# Designing a minibinder for an actinomycete acetyltransferase

A phenylalanine on one strand of the target, an acetyltransferase from Actinomycetes, lies among aromatic side chains of the starting minibinder. Around it, the site offers a mix of nonpolar surface, charged groups and accessible backbone.

Target sequence: MPPVASAATAADLTALAALAARTFPLACPPGTLPEDIDHFVATVLSEAAFGTYLEDPDRIVTVVRGDDGPVGYTMLVSAAPTDPDVVSSLTVTPSVEVSKLYVDSAEHGSGIAAALMDSAVQVTRDLGRRALWLGVNQQNLRALKFYRRNGFEQVGEKRFALGAVLHEDFVMQRVLD

Starting binder: MAFFFSFSSREFRRYNYARAQELLDSERFRRLSPETREEARYHLQEFANNDNDYEGIDKFFRLVLEG

Predicted starting complex, target first:
């Protein structure tokens, strides 16, 4: 039975924040400062923050649940990007941003990431849009392989700061048939 | 290991700006020279006035955390 992705609800918030706290640090690229990781988790990935995300009409939070709650999640953003490096790179707009896609490390190889991606594609179609985009760290070879397998192509590059540390991403875009 | 991630530009900006505001109130900032404090504030203002997720803010943090 393939994993099932469905909308997150308020009942998920505690477990979802815990999942995000477990998964985000492991995805941070080399050089990311532990202090910034901790502060980001405590603010952007808090239970309270996820509560606001669930209420945001421009955000769609989806989970795959295991026996003890969420074991993977996505967050999609339907608001247009403002970063000029993203705006200049995208060739199909309006698009949907895959803002977050995380799977618990214990669940690797279980089809959860594929189920979340399939859900993201379906949400994008339901919004009447023909493309998804995301930023992924240039050193995250596993994520790059997954996204390429899922029809994403590199269309540009962008940078972001997390504290004093500057990170470099590829901007990737998937155009739907 | 965690499988993937992507960050929204808005979340980076909110995080970095909030951290910068915390640093402006810190002992570390107060111990900087007046010239360095003024330069740091200038870079923070540049960050507030642009649309990308890095320009200005990395220079702010370098001045305050490394100076």
């Amino acid at each position: 039975m393939p994993p099932v992705a469905s909308a997150a609800t308020a009942a998920d918030l505690t477990a979802l924040a815990a999942l995000a706290a477990r998964t985000f640090p492991l995805a941070c690229p080399p050089g990311t400062l532990p202090e910034d990781i901790d502060h980001f988790v405590a603010t952007v990935l808090s239970e309270a923050a996820f509560g606001t995300y669930l209420e945001d009409p421009d955000r769609i939070v989806t989970v795959v649940r295991g026996d003890d709650g969420p074991v993977g999640y996505t967050m999609l953003v339907s608001a247009a990007p403002t970063d000029p490096d993203v705006v200049s790179s995208l060739t199909v707009t309006p698009s949907v941003e895959v803002s977050k896609l995380y799977v618990d490390s214990a669940e690797h190889g279980s089809g959860i990431a594929a189920a979340l991606m399939d859900s993201a594609v379906q949400v994008t179609r339901d919004l009447g849009r023909r493309a998804l985009w995301l930023g992924v760290n240039q050193q995250n070879l596993r994520a790059l392989k997954f996204y390429r397998r899922n029809g994403f192509e590199q269309v540009g590059e962008k940078r972001f700061a997390l504290g004093a540390v500057l990170h470099e991403d590829f901007v990737m875009q998937r155009v739907l048939d | 290991m965690a499988f993937f991630f992507s960050f929204s530009s808005r979340e980076f900006r909110r995080y970095n700006y909030a951290r910068a505001q915390e640093l402006l109130d810190s002992e570390r900032f107060r111990r900087l020279s007046p010239e360095t404090r003024e330069e740091a504030r200038y870079h923070l203002q540049e960050f507030a006035n642009n649309d990308n997720d890095y320009e200005g803010i990395d220079k702010f943090f370098r001045l305050v955390l490394e100076g």

All structures and binding effects here come from computation, not measurement. Every edit is to the binder, and each variant is built from and compared with the best design so far.

## 1. R10->M and D53->L

Binder R10, in helix 1, hydrogen-bonds to the backbone of target A80. Binder D53, in a loop, touches target F160, pairs backbones with A161 and sits near the like-charged D83.

In the model, this variant behaves as a compromised binder and is dropped. It has no reliable pose. Losing the arginine's hydrogen bond may contribute, but the edits cannot be separated.

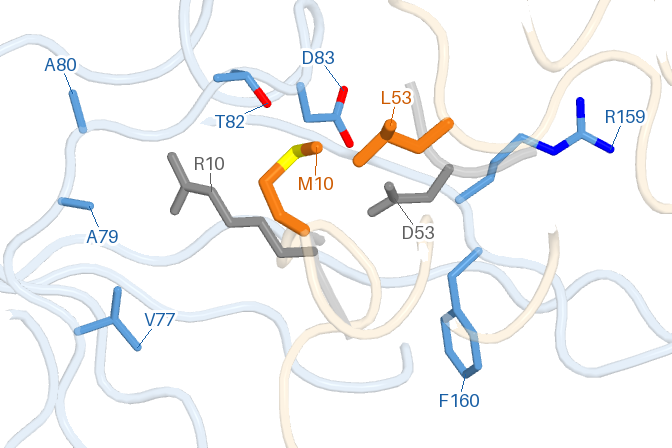
D53->L and R10->M near target A80, D83 and F160, with old side chains gray, new ones orange and target residues blue. Here and below, any dashes link polar atoms that lie close in one sampled model; the description keeps to bonds found in a majority of the models.

## 2. E11->D and D58->I

Binder E11, in helix 1, rests against target V44 and forms salt bridges with R59 and K100. Binder D58, in helix 4, grazes target L166.

This variant is predicted to bind more strongly, and both edits carry forward. The shorter D11 keeps the same partners, while I58 lies against target A161, A164 and L166. Removing a charge beside that nonpolar patch plausibly helps.

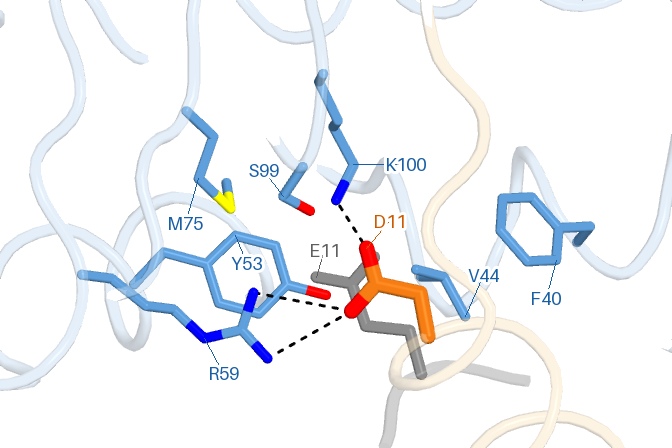
E11->D beside target V44, R59 and K100.

## 3. F3->M and Y15->I

Binder F3, in the N-terminal loop, brushes target L101, Y102, V103 and R142. Binder Y15, in helix 1, hydrogen-bonds to target D36 and contacts H39, F40, V44 and L162.

The predicted effect is weaker binding, so neither edit stays. The pose is uncertain. Isoleucine lacks tyrosine's ring and hydroxyl, making position 15 the likelier culprit.

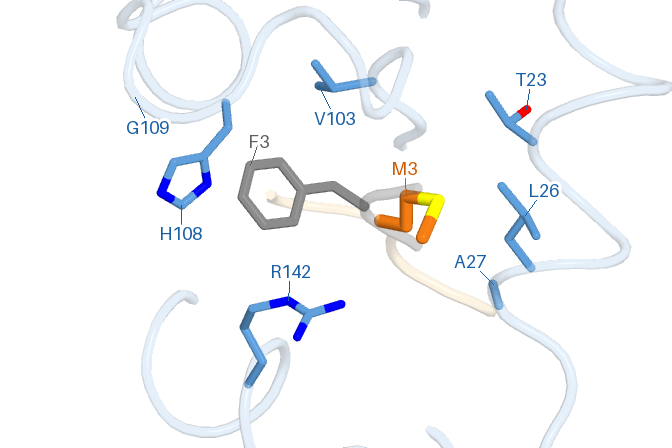
F3->M near target V103, H108 and R142.

## 4. N16->M and N52->L

Binder N16, in helix 1, hydrogen-bonds to the backbone of target A161 and G163. Binder N52, in a loop, touches target P84.

The variant is modelled as a poorer binder and is set aside. No dependable pose emerges. Methionine cannot replace the amide's hydrogen bonds, which may leave the target backbone without a partner.

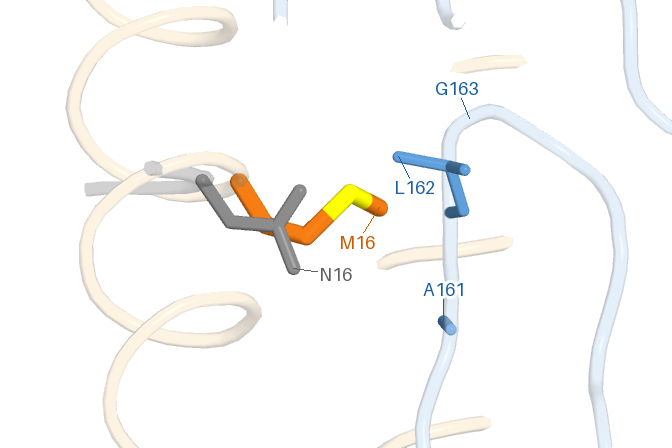
N16->M beside target A161, L162 and G163.

## 5. D11->Y and R19->F

Both positions lie in helix 1. Binder D11 touches target V44 and pairs with R59 and K100, while binder R19 rests on target H39.

This variant is expected to bind far less strongly and is discarded. The model cannot place it with confidence. A bulky, neutral ring at position 11 probably sacrifices the salt bridges and crowds their site.

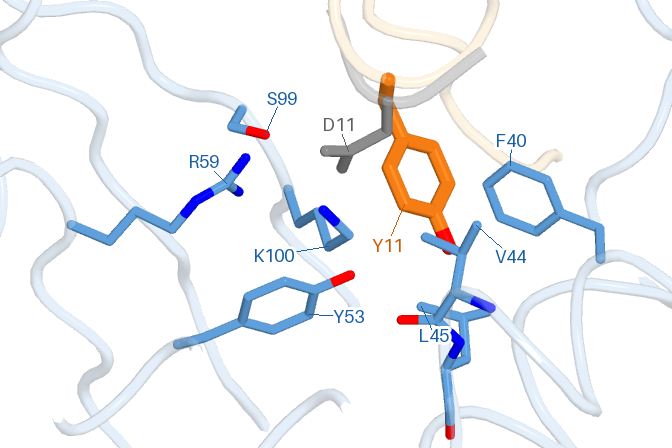
D11->Y laid onto the earlier design's pose, near target V44, R59 and K100.

## 6. R14->L and D51->Y

Binder R14, in helix 1, hydrogen-bonds to target Y53 but sits near the positive R59. Binder D51, in a loop, hydrogen-bonds to target T82.

The computed effect is that binding gets neither stronger nor weaker, and the edits are not kept. L14 makes no lasting contact, while Y51 lies against target T82, D83 and P84. New packing and reduced repulsion may offset the lost hydrogen bonds.

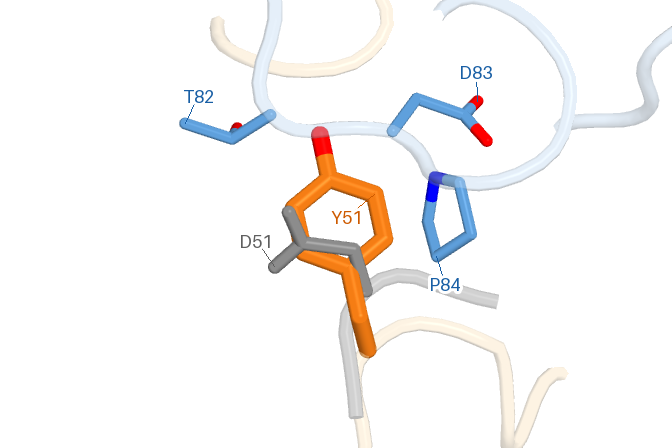
D51->Y beside target T82, D83 and P84.

## 7. F7->Q and S9->N

Binder F7, in the N-terminal loop, contacts target F24, P29, N137 and F160 and pairs backbones with G135. Binder S9, in helix 1, only skims target D83, E97 and K158.

The variant behaves as an improved binder in the model, and both edits are adopted. Q7 touches target F40, hydrogen-bonds to K100 and pairs backbones with S99. N9 hydrogen-bonds to target D83, K158 and the R159 backbone. Amides both donate and accept hydrogen bonds, which seems to suit these mixed surroundings.

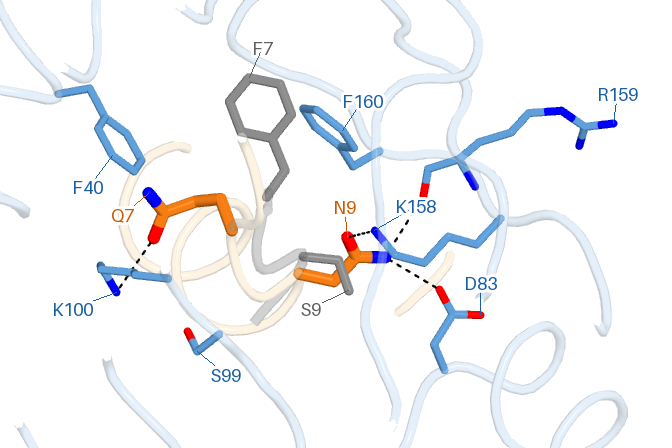
F7->Q and S9->N among target F40, D83, K100 and K158.

## 8. F4->H and R19->Y

Binder F4, in the N-terminal loop, contacts target L101, A113, A143 and F146. Binder R19 rests on target H39 and now also hydrogen-bonds to it.

This variant is predicted to bind about as strongly and is not retained. H4 keeps only target L101, and Y19 still lies against H39. The lost contacts appear dispensable. Tolerance of a ring at 19 also points toward D11->Y as the problem in variant 5.

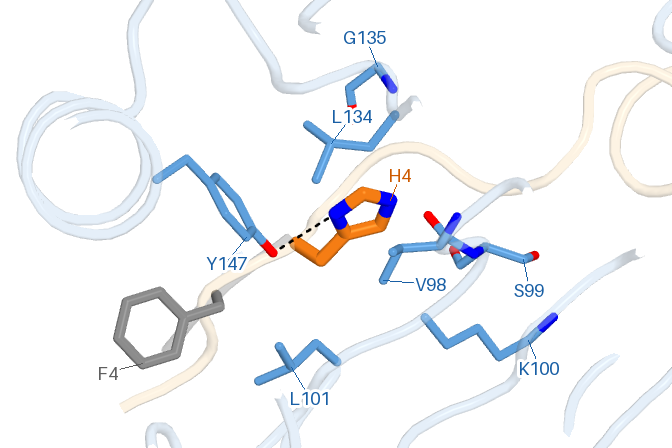
F4->H near target L101 and Y147.

## 9. N52->P, Y54->S and F61->T

Binder N52 touches target P84. In helix 4, binder Y54 covers target R159, F160 and L166 and hydrogen-bonds to D83 and the R159 backbone, while binder F61 rests on target G163 and A164.

Binding is expected to weaken, so the edits are dropped. P52 has no stable contact, S54 touches only target A161, and T61 keeps its predecessor's partners. Serine is probably too small to cover the patch around target F160.

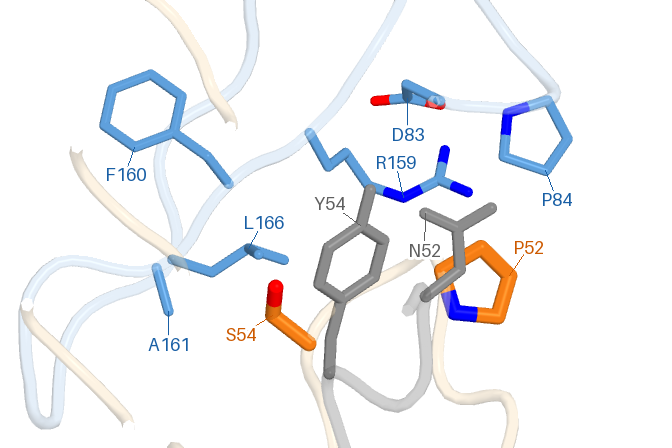
Y54->S and N52->P near target P84, R159, F160 and L166.

## 10. M1->Y and N9->Y

Binder M1, at the N terminus, grazes target H108 and R142. Binder N9 hydrogen-bonds to target D83, K158 and the R159 backbone.

The model treats this variant as a compromised binder, and it is abandoned. Y1 remains peripheral, Y9 merely brushes target T82 and D83, and binder Y54 loses its hydrogen bonds. The ring at 9 apparently cannot fit the amide's network.

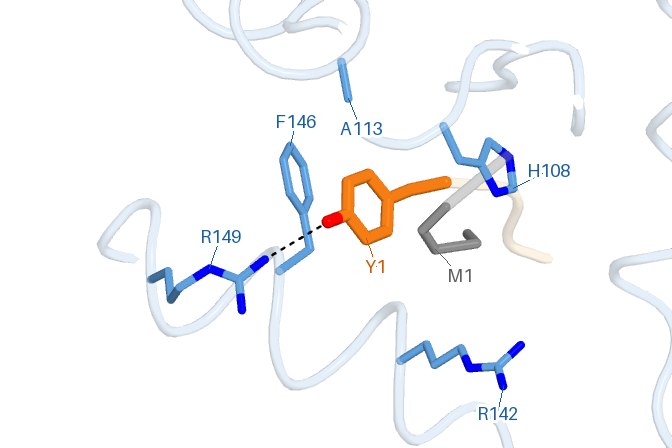
M1->Y near target H108 and R142, with the old binder laid onto the new pose.

## 11. F5->A and Y54->L

Binder F5, in the N-terminal loop, contacts target F24, A27 and Y102. Binder Y54 covers target R159, F160 and L166, with hydrogen bonds to D83 and the R159 backbone.

This variant is predicted to bind more strongly, and both edits carry forward. The A5 backbone hydrogen-bonds to target L101, Y102 and Y147, perhaps because a small side chain lets the loop approach. L54 keeps the packing without the hydrogen bonds, suggesting that nonpolar bulk is what this position needs.

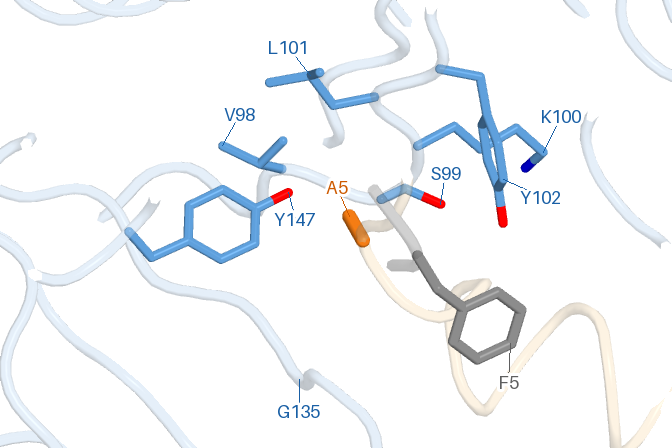
F5->A beside target L101, Y102 and Y147.

## 12. S6->A and Q21->E

Binder S6, in the N-terminal loop, hydrogen-bonds to target D169 and the G135 backbone. Binder Q21, in helix 1, has no persistent target contact.

The computed effect is weaker binding, and neither edit is kept. A6 only skims its surroundings, including target S99 and G135, and E21 still has no partner. The missing hydroxyl is the likelier cause.

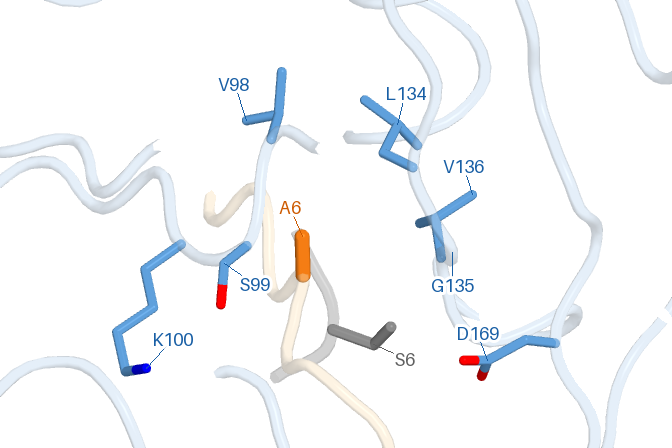
S6->A near target S99, G135 and D169.

## 13. N9->W, F12->V and Y15->H

All three lie in helix 1. Binder N9 bonds to target D83, K158 and R159, and binder F12 contacts target F40, F160 and L162. Binder Y15 hydrogen-bonds to target D36 and touches H39, F40 and L162.

The variant is modelled as a severely compromised binder and is discarded. W9 loses the hydrogen bonds, and V12 retains only target F160. H15 keeps its packing but trades the bond to target D36 for one to the F40 backbone. Polar and nonpolar losses probably add up.

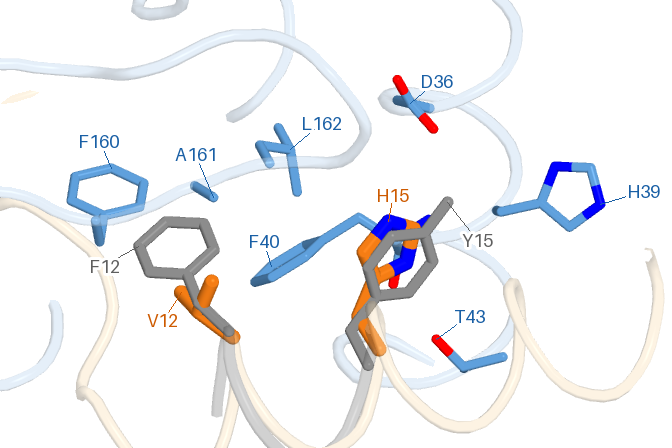
Y15->H and F12->V among target D36, F40, F160 and L162.

## 14. Q7->F and N9->D

Binder Q7 now touches target F24, F40 and K100 and hydrogen-bonds to K100 and Y102. Binder N9 links target D83, K158 and R159.

This variant is expected to bind less strongly and is dropped. F7 contacts only target F24. D9 forms a salt bridge with target K158 but faces the negative D83. A neutral amide probably serves these oppositely charged neighbors better.

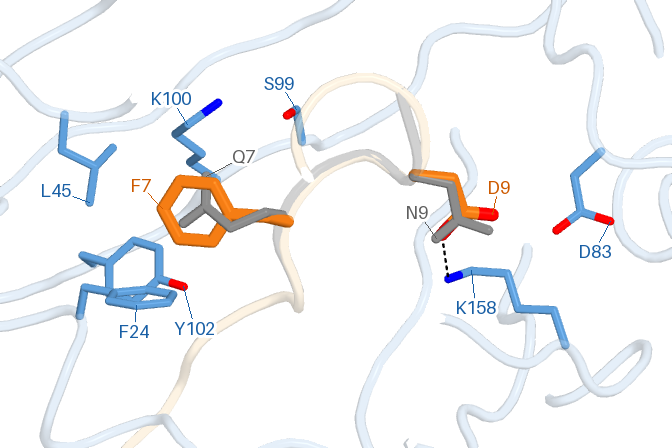
Q7->F and N9->D near target F24, D83, K100 and K158.

## 15. F3->D, D51->P and I58->A

Binder F3 rests on target H108, and binder D51 no longer has a consistent contact. Binder I58 touches target A161, A164 and L166.

Binding is predicted to strengthen, and all three edits are adopted. D3 forms a salt bridge with target R142, while P51 has no regular partner. A58 touches only target A164, whose backbone gains a hydrogen bond from binder R62. These polar gains may explain the result, and position 58 seems not to need bulk.

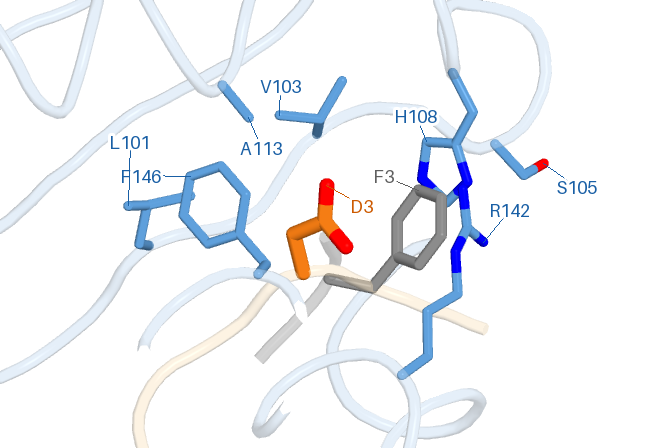
F3->D near target H108 and R142.

## 16. L44->F and L65->E

Binder L44, in helix 3, and binder L65, in helix 4, have no sustained contact with the target.

In the model, this variant behaves as an improved binder, and both edits stay. F44 still has no target partner, and E65 sits near the like-charged target D36. Binder R10 gains a salt bridge with target E97, while binder A5 and S6 lose backbone hydrogen bonds. These contacts do not clearly explain the gain.

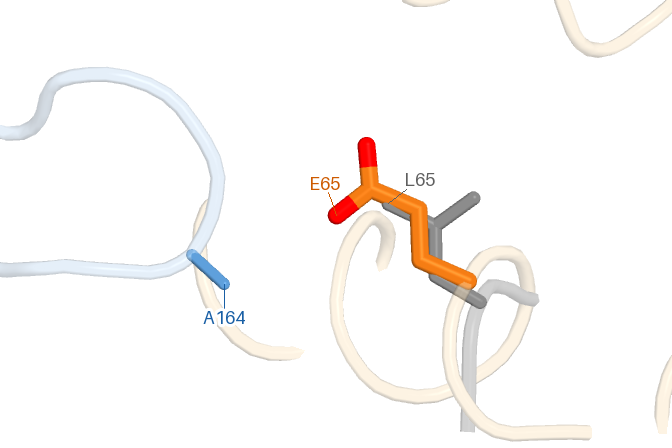
L65->E near target A164.

## What this target wants from a binder

Variant 16 is the best design overall. Its modelled interface is confident, and it is predicted to bind far more strongly than the start.

Final binder: MADFASQSNRDFRRYNYARAQELLDSERFRRLSPETREEARYHFQEFANNPNDLEGIAKFFRLVEEG

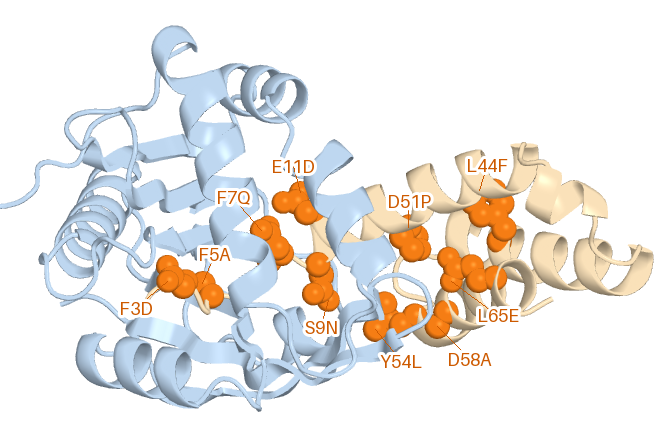
The final complex, with the target pale blue, the binder pale orange and side chains that differ from the start as orange spheres.

Because edits came in groups, each position's preference is an inference. The predictions favor an interface carried by helix 1 and the loop before it. Binder position 11 suits an acid facing target R59 and K100, and position 10 an arginine reaching target A80 and E97. Amides suit binder position 7, beside target K100; position 9, between target D83 and K158; and position 16, along the target backbone at A161 and G163. Binder F12 and Y15 supply rings against target F40 and L162, with the tyrosine hydroxyl reaching D36.

In helix 4, the predictions favor a leucine-sized nonpolar group at binder position 54, over target F160, while alanine suffices at 58. Near the binder's N terminus they favor D3, A5 and S6, although these lack steady contacts in the final model.

The predictions argue against large rings at binder positions 9 and 11, an acid at 9, smaller side chains at 12 and 15, serine at 54, and nonpolar replacements for the hydrogen-bonding groups at 6, 7, 10 and 16.